The target is the UPF0102 protein FJW68_04660 from an Actinomycetota bacterium.

Target sequence: MIPKKILGKYGEKHACKFLLGNGYKIIENNYRCRYGEIDIIAFKDNIFYFIEVKTRQSKEFGEPEESIDLPKLKKICLAAQHYISCKNLLECDYRFDAISVIVCNNKPAFKHINNIIQ

Starting nanobody, numbered sequentially along the chain: QVQLVESGGGLVQAGGSLRLSCTASGRTSDLFAVAWFRQAPGKERDRVSAITLRNGSTWYHDSVKGRFTISRDNAKNTVYLQMNSLKPEDTAVYYCAAAKIPRRNRAESYDYWGQGTQVTVSS

Every structure and binding outcome here comes from computation rather than experiment.

## Mutant 1: positions 32 and 59

How would F to T at position 32 and W to K at position 59 change the nanobody's interaction with the target? They are predicted to weaken it.

In the starting design, F32 in CDR1 rests against the target's Q81, I84 and L90. W59 in CDR2 lies against the target's L90 and E91 and hydrogen bonds to E91. The mutant cannot be placed reliably. Losing aromatic cover over a partly hydrophobic patch is a plausible cause, though either substitution could be responsible. The starting sequence remains the working design.

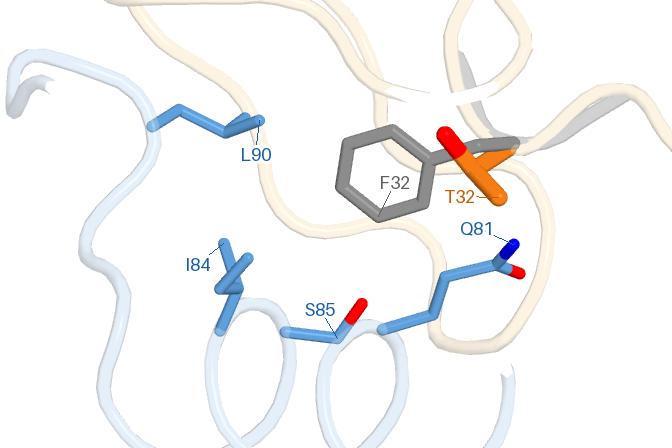
F to T at position 32, overlaid on the earlier pose, with the old side chain gray, the new one orange and the target's Q81, I84, S85 and L90 blue. Only one of the repeated predictions is pictured each time, with dashes for its possible hydrogen bonds; some don't hold up in repeat predictions, and the text doesn't count them.

## Mutant 2: positions 54 and 57

Were CDR2 to carry R to L at position 54 and S to N at position 57, how would the binder fare? Likely on par with the working design.

R54 touches the target's Y35, and leucine reaches H82 as well. N57 does what serine did, sitting against the target's S85 and hydrogen bonding to its backbone. The binder's N105 also gains a hydrogen bond to the backbone of the target's C92. These additions bring no clear benefit, and neither substitution is kept.

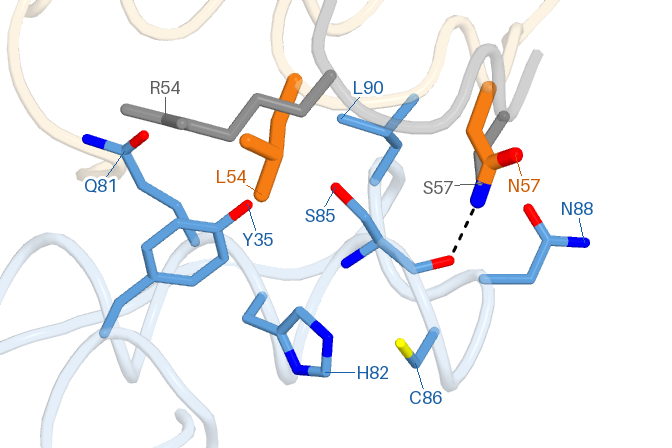
R to L at position 54 and S to N at position 57, near the target's Y35, H82 and S85.

## Mutant 3: position 57

If the binder carried S to K at position 57, would its binding get stronger? No, it is expected to weaken instead.

The small S57 fits against the target's helix at S85, hydrogen bonding to the backbone there. With lysine, no dependable pose emerges. Since asparagine appeared tolerable, lysine's length or charge may be the difficulty. The working design keeps its serine.

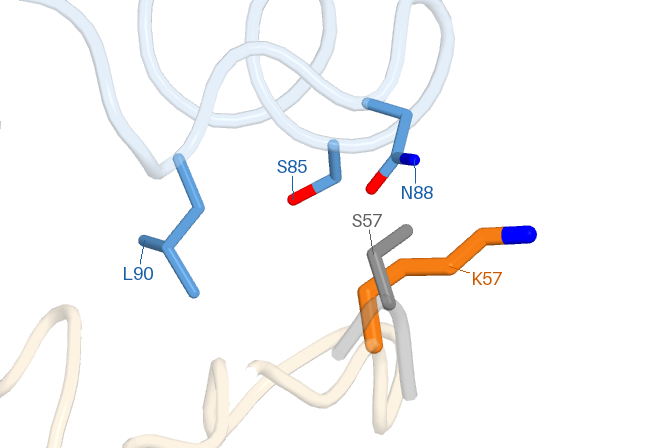
S to K at position 57, beside the target's S85, N88 and L90.

## Mutant 4: position 54

Will R to I at position 54 let the binder engage the target more strongly? Yes, much more strongly, according to the prediction.

Where arginine meets only the target's Y35, isoleucine nestles against Y35 and the helix residues Q81 and H82. A compact, branched hydrophobic group probably suits these ring faces better than a flexible, charged one. Shape may matter too, since leucine gave no gain in mutant 2, albeit with a second substitution.

Elsewhere, the binder's I101 reaches the target's Q118, while F32 loses contact with the target's L90 and N55 no longer packs against S85. This mutant becomes the working design.

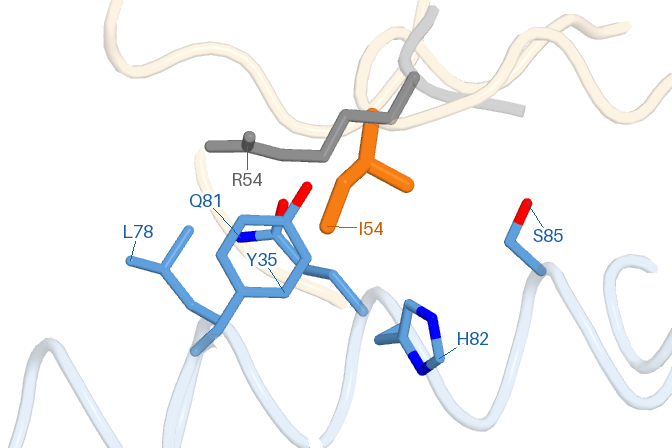
R to I at position 54, among the target's Y35, Q81 and H82.

## Mutant 5: positions 55 and 57

How would N to I at position 55 and S to A at position 57 change the interaction? They are predicted to weaken it greatly.

Both original CDR2 residues hydrogen bond to the target's S85, and neither replacement side chain can. A57 still touches S85. I55 spreads over the target's Y35, H82 and S85, while the binder's I54 loses Q81 and H82. The new isoleucine may therefore displace its neighbor as well as cost a polar anchor. The pair is dropped.

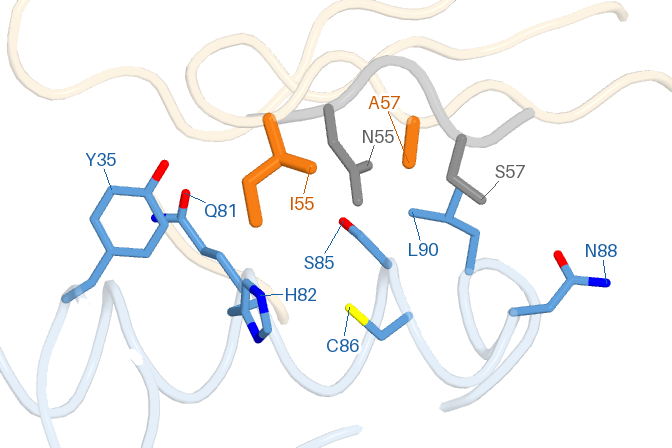
N to I at position 55 and S to A at position 57, near the target's Y35, H82 and S85.

## Mutant 6: positions 55 and 101

With N to D at position 55 and I to L at position 101, how would the binder compare with the working design? It would likely do far worse.

N55 hydrogen bonds to the target's S85, and I101 in CDR3 fits against the target's C77, I117 and Q118. Both substitutions look conservative, yet no convincing complex results. Aspartate adds charge and removes a hydrogen bond donor, while leucine moves a branch point. Their effects cannot be separated, and neither is kept.

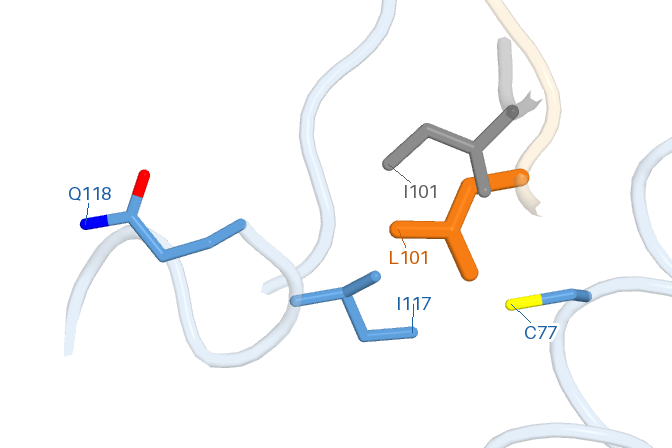
I to L at position 101, beside the target's C77, I117 and Q118.

## Mutant 7: positions 54 and 105

If the binder carried I to G at position 54 and N to K at position 105, would it bind more tightly? No, its predicted binding falls sharply.

Glycine removes the side chain that covers the target's Y35, Q81 and H82. In CDR3, lysine replaces N105, which hydrogen bonds to the backbone of the target's E91 and, through its own backbone, to D93. The mutant's placement is uncertain, and either loss could explain that. The working design stands.

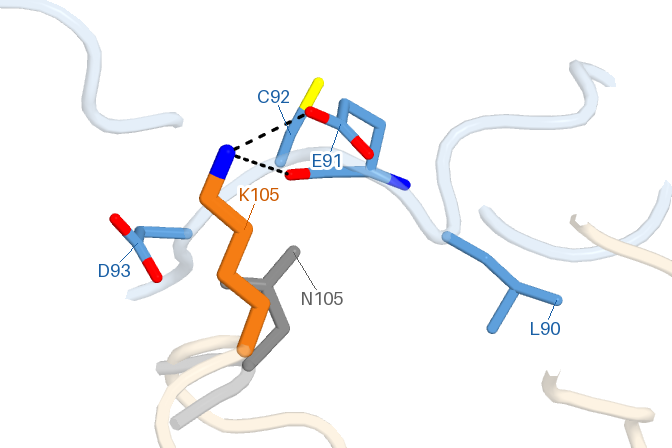
N to K at position 105, near the target's E91, C92 and D93.

## Mutant 8: positions 32 and 104

Will F to Y at position 32 and R to W at position 104 give a firmer hold? No, the modelled hold is much weaker.

F32 lies against the target's Q81 and I84, where an added hydroxyl might be hard to accommodate. R104 touches the target's D93 but sits near the similarly charged R95. Tryptophan removes that charge while adding considerable bulk. Without a trustworthy pose, the cause stays unclear, and both substitutions are discarded.

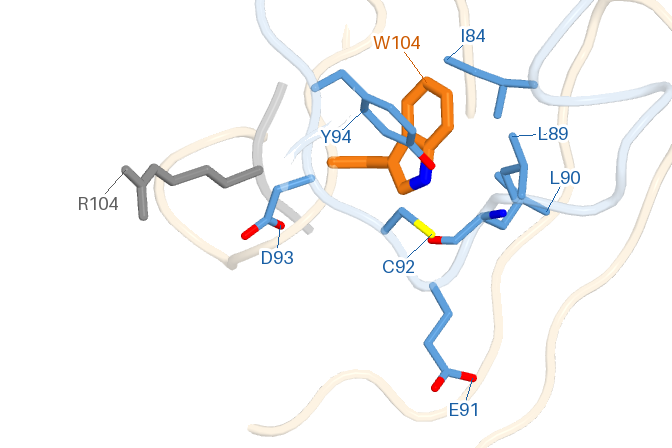
R to W at position 104, overlaid on the earlier pose, with the target's E91, D93 and Y94.

## Mutant 9: positions 101 and 105

What would I to K at position 101 and N to F at position 105 do to the interaction? They are expected to weaken it severely.

Lysine brings a charge to the spot where I101 meets the target's nonpolar C77 and I117. Phenylalanine cannot reproduce the hydrogen bond from N105 to the backbone of the target's E91. Either mismatch might explain why the mutant finds no well-defined position. Neither is carried forward.

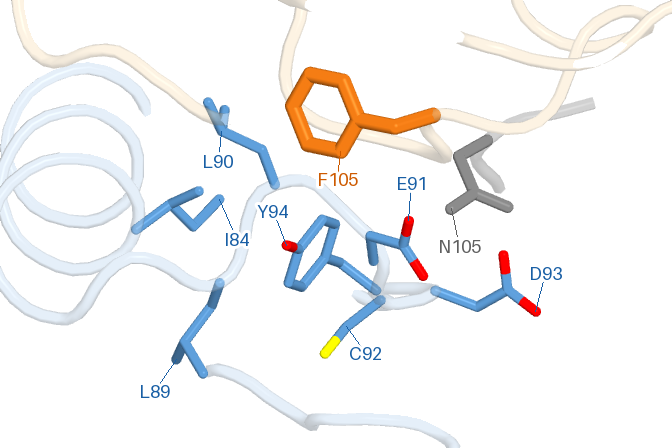
N to F at position 105, near the target's L90, E91 and D93.

## Mutant 10: positions 57 and 104

Were the binder to carry S to A at position 57 and R to Y at position 104, how would it fare? Likely better than the working design.

A57 gives up serine's hydrogen bond but stays against the target's S85. Y104 preserves the contact with the target's D93 without placing a positive charge near R95. Relief of that repulsion is a reasonable explanation, although neither substitution is tested alone. The hydrogen bond from position 57 appears dispensable. Both substitutions enter the working design.

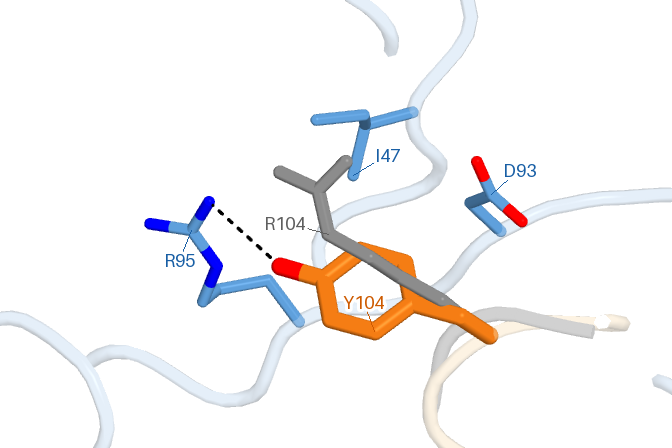
R to Y at position 104, beside the target's D93 and R95.

## Mutant 11: positions 55 and 102

If the binder carried N to F at position 55 and P to L at position 102, would binding strengthen? No, it is predicted to weaken greatly.

P102 in CDR3 sits among the target's Q81, I84, Y94 and F96, whereas leucine meets only I117. F55 trades the hydrogen bond to the target's S85 for packing against Y35, Q81, H82 and S85.

The interface rearranges: the binder's I54 loses Y35 and Q81, and T52 no longer packs against S85. The binder's F32 and I101 reach the target's L90 and F96 respectively, but these gains apparently cannot compensate. The working design is unchanged.

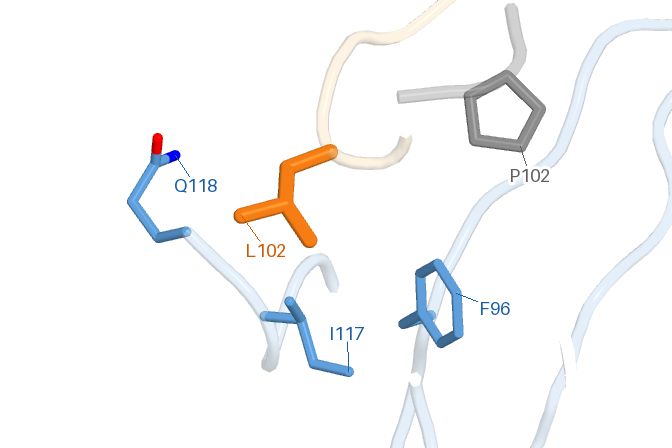
P to L at position 102, with the old binder laid onto the new pose, near the target's F96, I117 and Q118.

## Mutant 12: position 55

Will N to I at position 55, on its own, let the binder engage more strongly? No, the prediction is far weaker engagement.

Isoleucine cannot supply N55's hydrogen bond to the target's S85, and the complex is no longer reliably modelled. This isolates a substitution from mutant 5, suggesting that position 55 could account for that result. Asparagine's small, neutral, polar side chain seems well matched here, and it stays.

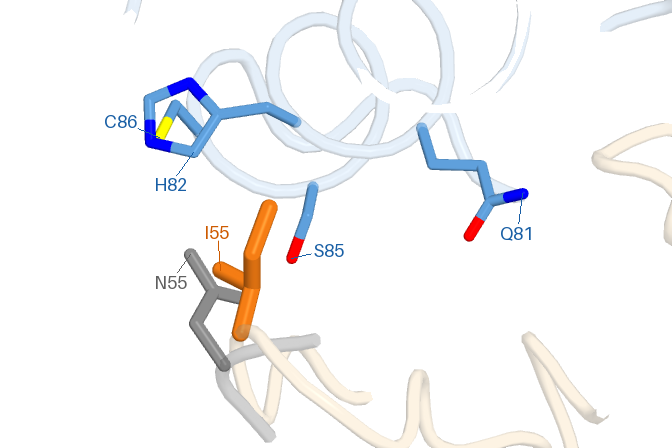
N to I at position 55, overlaid on the earlier pose, near the target's H82 and S85.

## Mutant 13: position 103

How would R to Y at position 103 change the interaction? It would weaken predicted binding drastically.

R103 in CDR3 forms a backbone-to-backbone hydrogen bond with the target's Y94, on a strand. Tyrosine could in principle do the same, so this contact does not explain why the mutant lacks a credible pose. The side chain may influence the loop's shape. Arginine is retained.

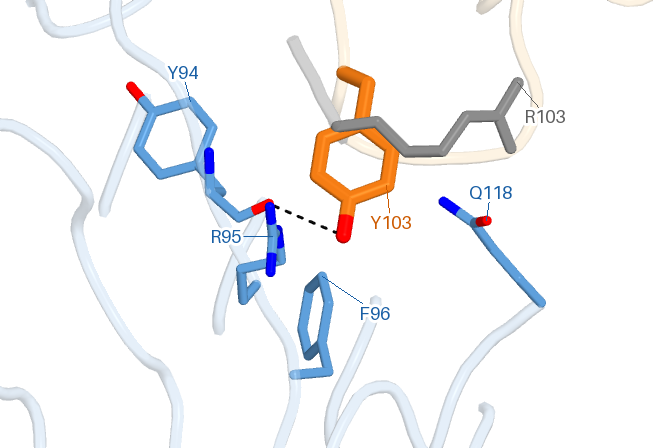
R to Y at position 103, with the target's Y94, R95, F96 and Q118.

## Mutant 14: positions 55 and 103

Given N to R at position 55 and R to I at position 103, how would the binder compare? Likely far worse than the working design.

A long, charged side chain replaces the binder's asparagine at the target's S85, and a branched one replaces the arginine that pairs with the target's Y94. No clear binding arrangement emerges. Both positions have proved sensitive individually, so either may contribute. The pair is set aside.

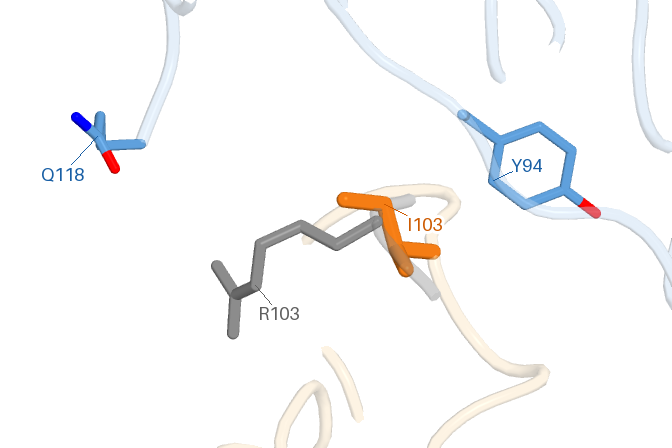
R to I at position 103, overlaid on the earlier pose, near the target's Y94 and Q118.

## Mutant 15: positions 31 and 54

If the binder carried L to I at position 31 and I to L at position 54, would binding get stronger? No, it is expected to weaken.

L31 in CDR1 only grazes the target's Q81, and I31 makes no lasting contact. L54 touches the target's Y35, Q81 and H82, just as isoleucine does, but neighboring N55 now rests against S85 without its hydrogen bond. The different branching at position 54 may disturb that neighbor, though position 31 could also matter. Neither substitution is kept.

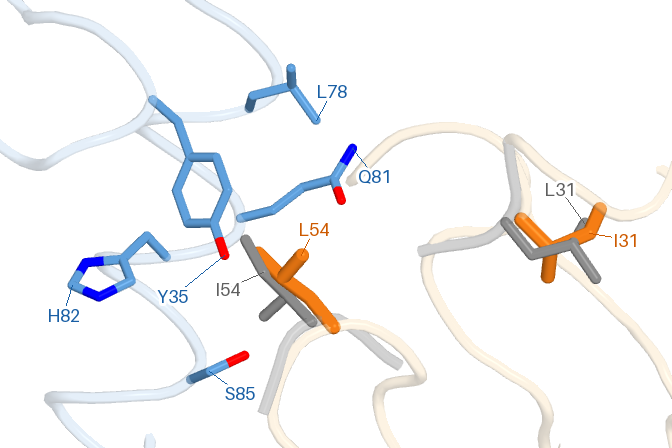
I to L at position 54 and L to I at position 31, with the target's Y35, Q81, H82 and S85.

## Mutant 16: positions 53 and 104

Will L to I at position 53 and Y to G at position 104 let the binder engage more strongly? Yes, the prediction is for stronger engagement.

Position 53 in CDR2 has no consistent target contact with either residue. Y104 lies against the target's D93, while glycine merely brushes C92, D93 and Y94, and the binder's N105 loses its backbone hydrogen bond to D93. These contacts do not explain the gain. Glycine might let CDR3 settle more comfortably, or I53 might support CDR2. Both are kept.

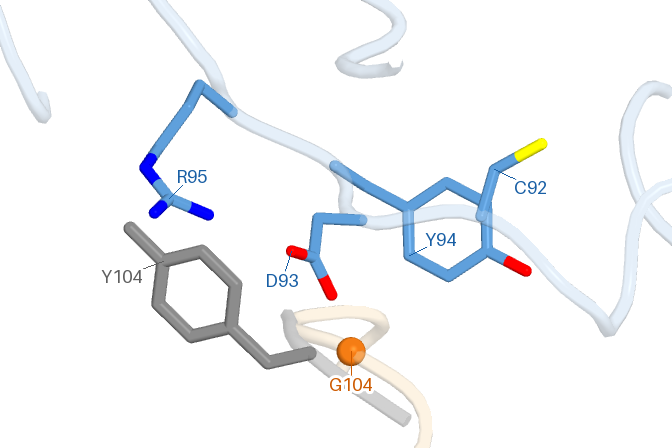
Y to G at position 104, beside the target's C92, D93, Y94 and R95.

## What the target wants

Mutant 16 is the best design overall and is predicted to bind far better than the start. It carries I53, I54, A57 and G104.

Final sequence: QVQLVESGGGLVQAGGSLRLSCTASGRTSDLFAVAWFRQAPGKERDRVSAITIINGATWYHDSVKGRFTISRDNAKNTVYLQMNSLKPEDTAVYYCAAAKIPRGNRAESYDYWGQGTQVTVSS

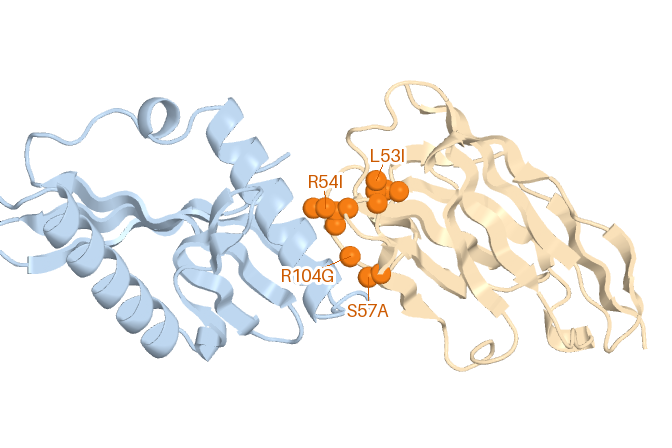
The final complex, with the target pale blue, the binder pale orange and side chains that differ from the start shown as orange spheres.

In CDR2, the predictions favor isoleucine at position 54 against the target's Y35, Q81 and H82, the only gain traced to a single substitution. They also favor asparagine at 55, hydrogen bonding to the target's S85, and a small residue at 57.

In CDR3, they favor arginine at 103 and a small or uncharged residue at 104 near the target's R95, though the evidence at 104 comes from paired substitutions, and the pair containing tryptophan fared poorly. The binder's hydrophobic F32, W59, I101 and P102 and polar N105 seem worth preserving, but each was changed only alongside another position.

The final model also has hydrogen bonds from the binder's R47 to the target's L90 backbone and from T52 to the target's S85, plus a salt bridge between the binder's R106 and the target's D93. None was tested by substitution.

The predictions argue against hydrophobic or charged replacements at 55, lysine at 57 and tyrosine at 103. They give no reason to add contacts at the expense of the packing at position 54 or the hydrogen bond beside it.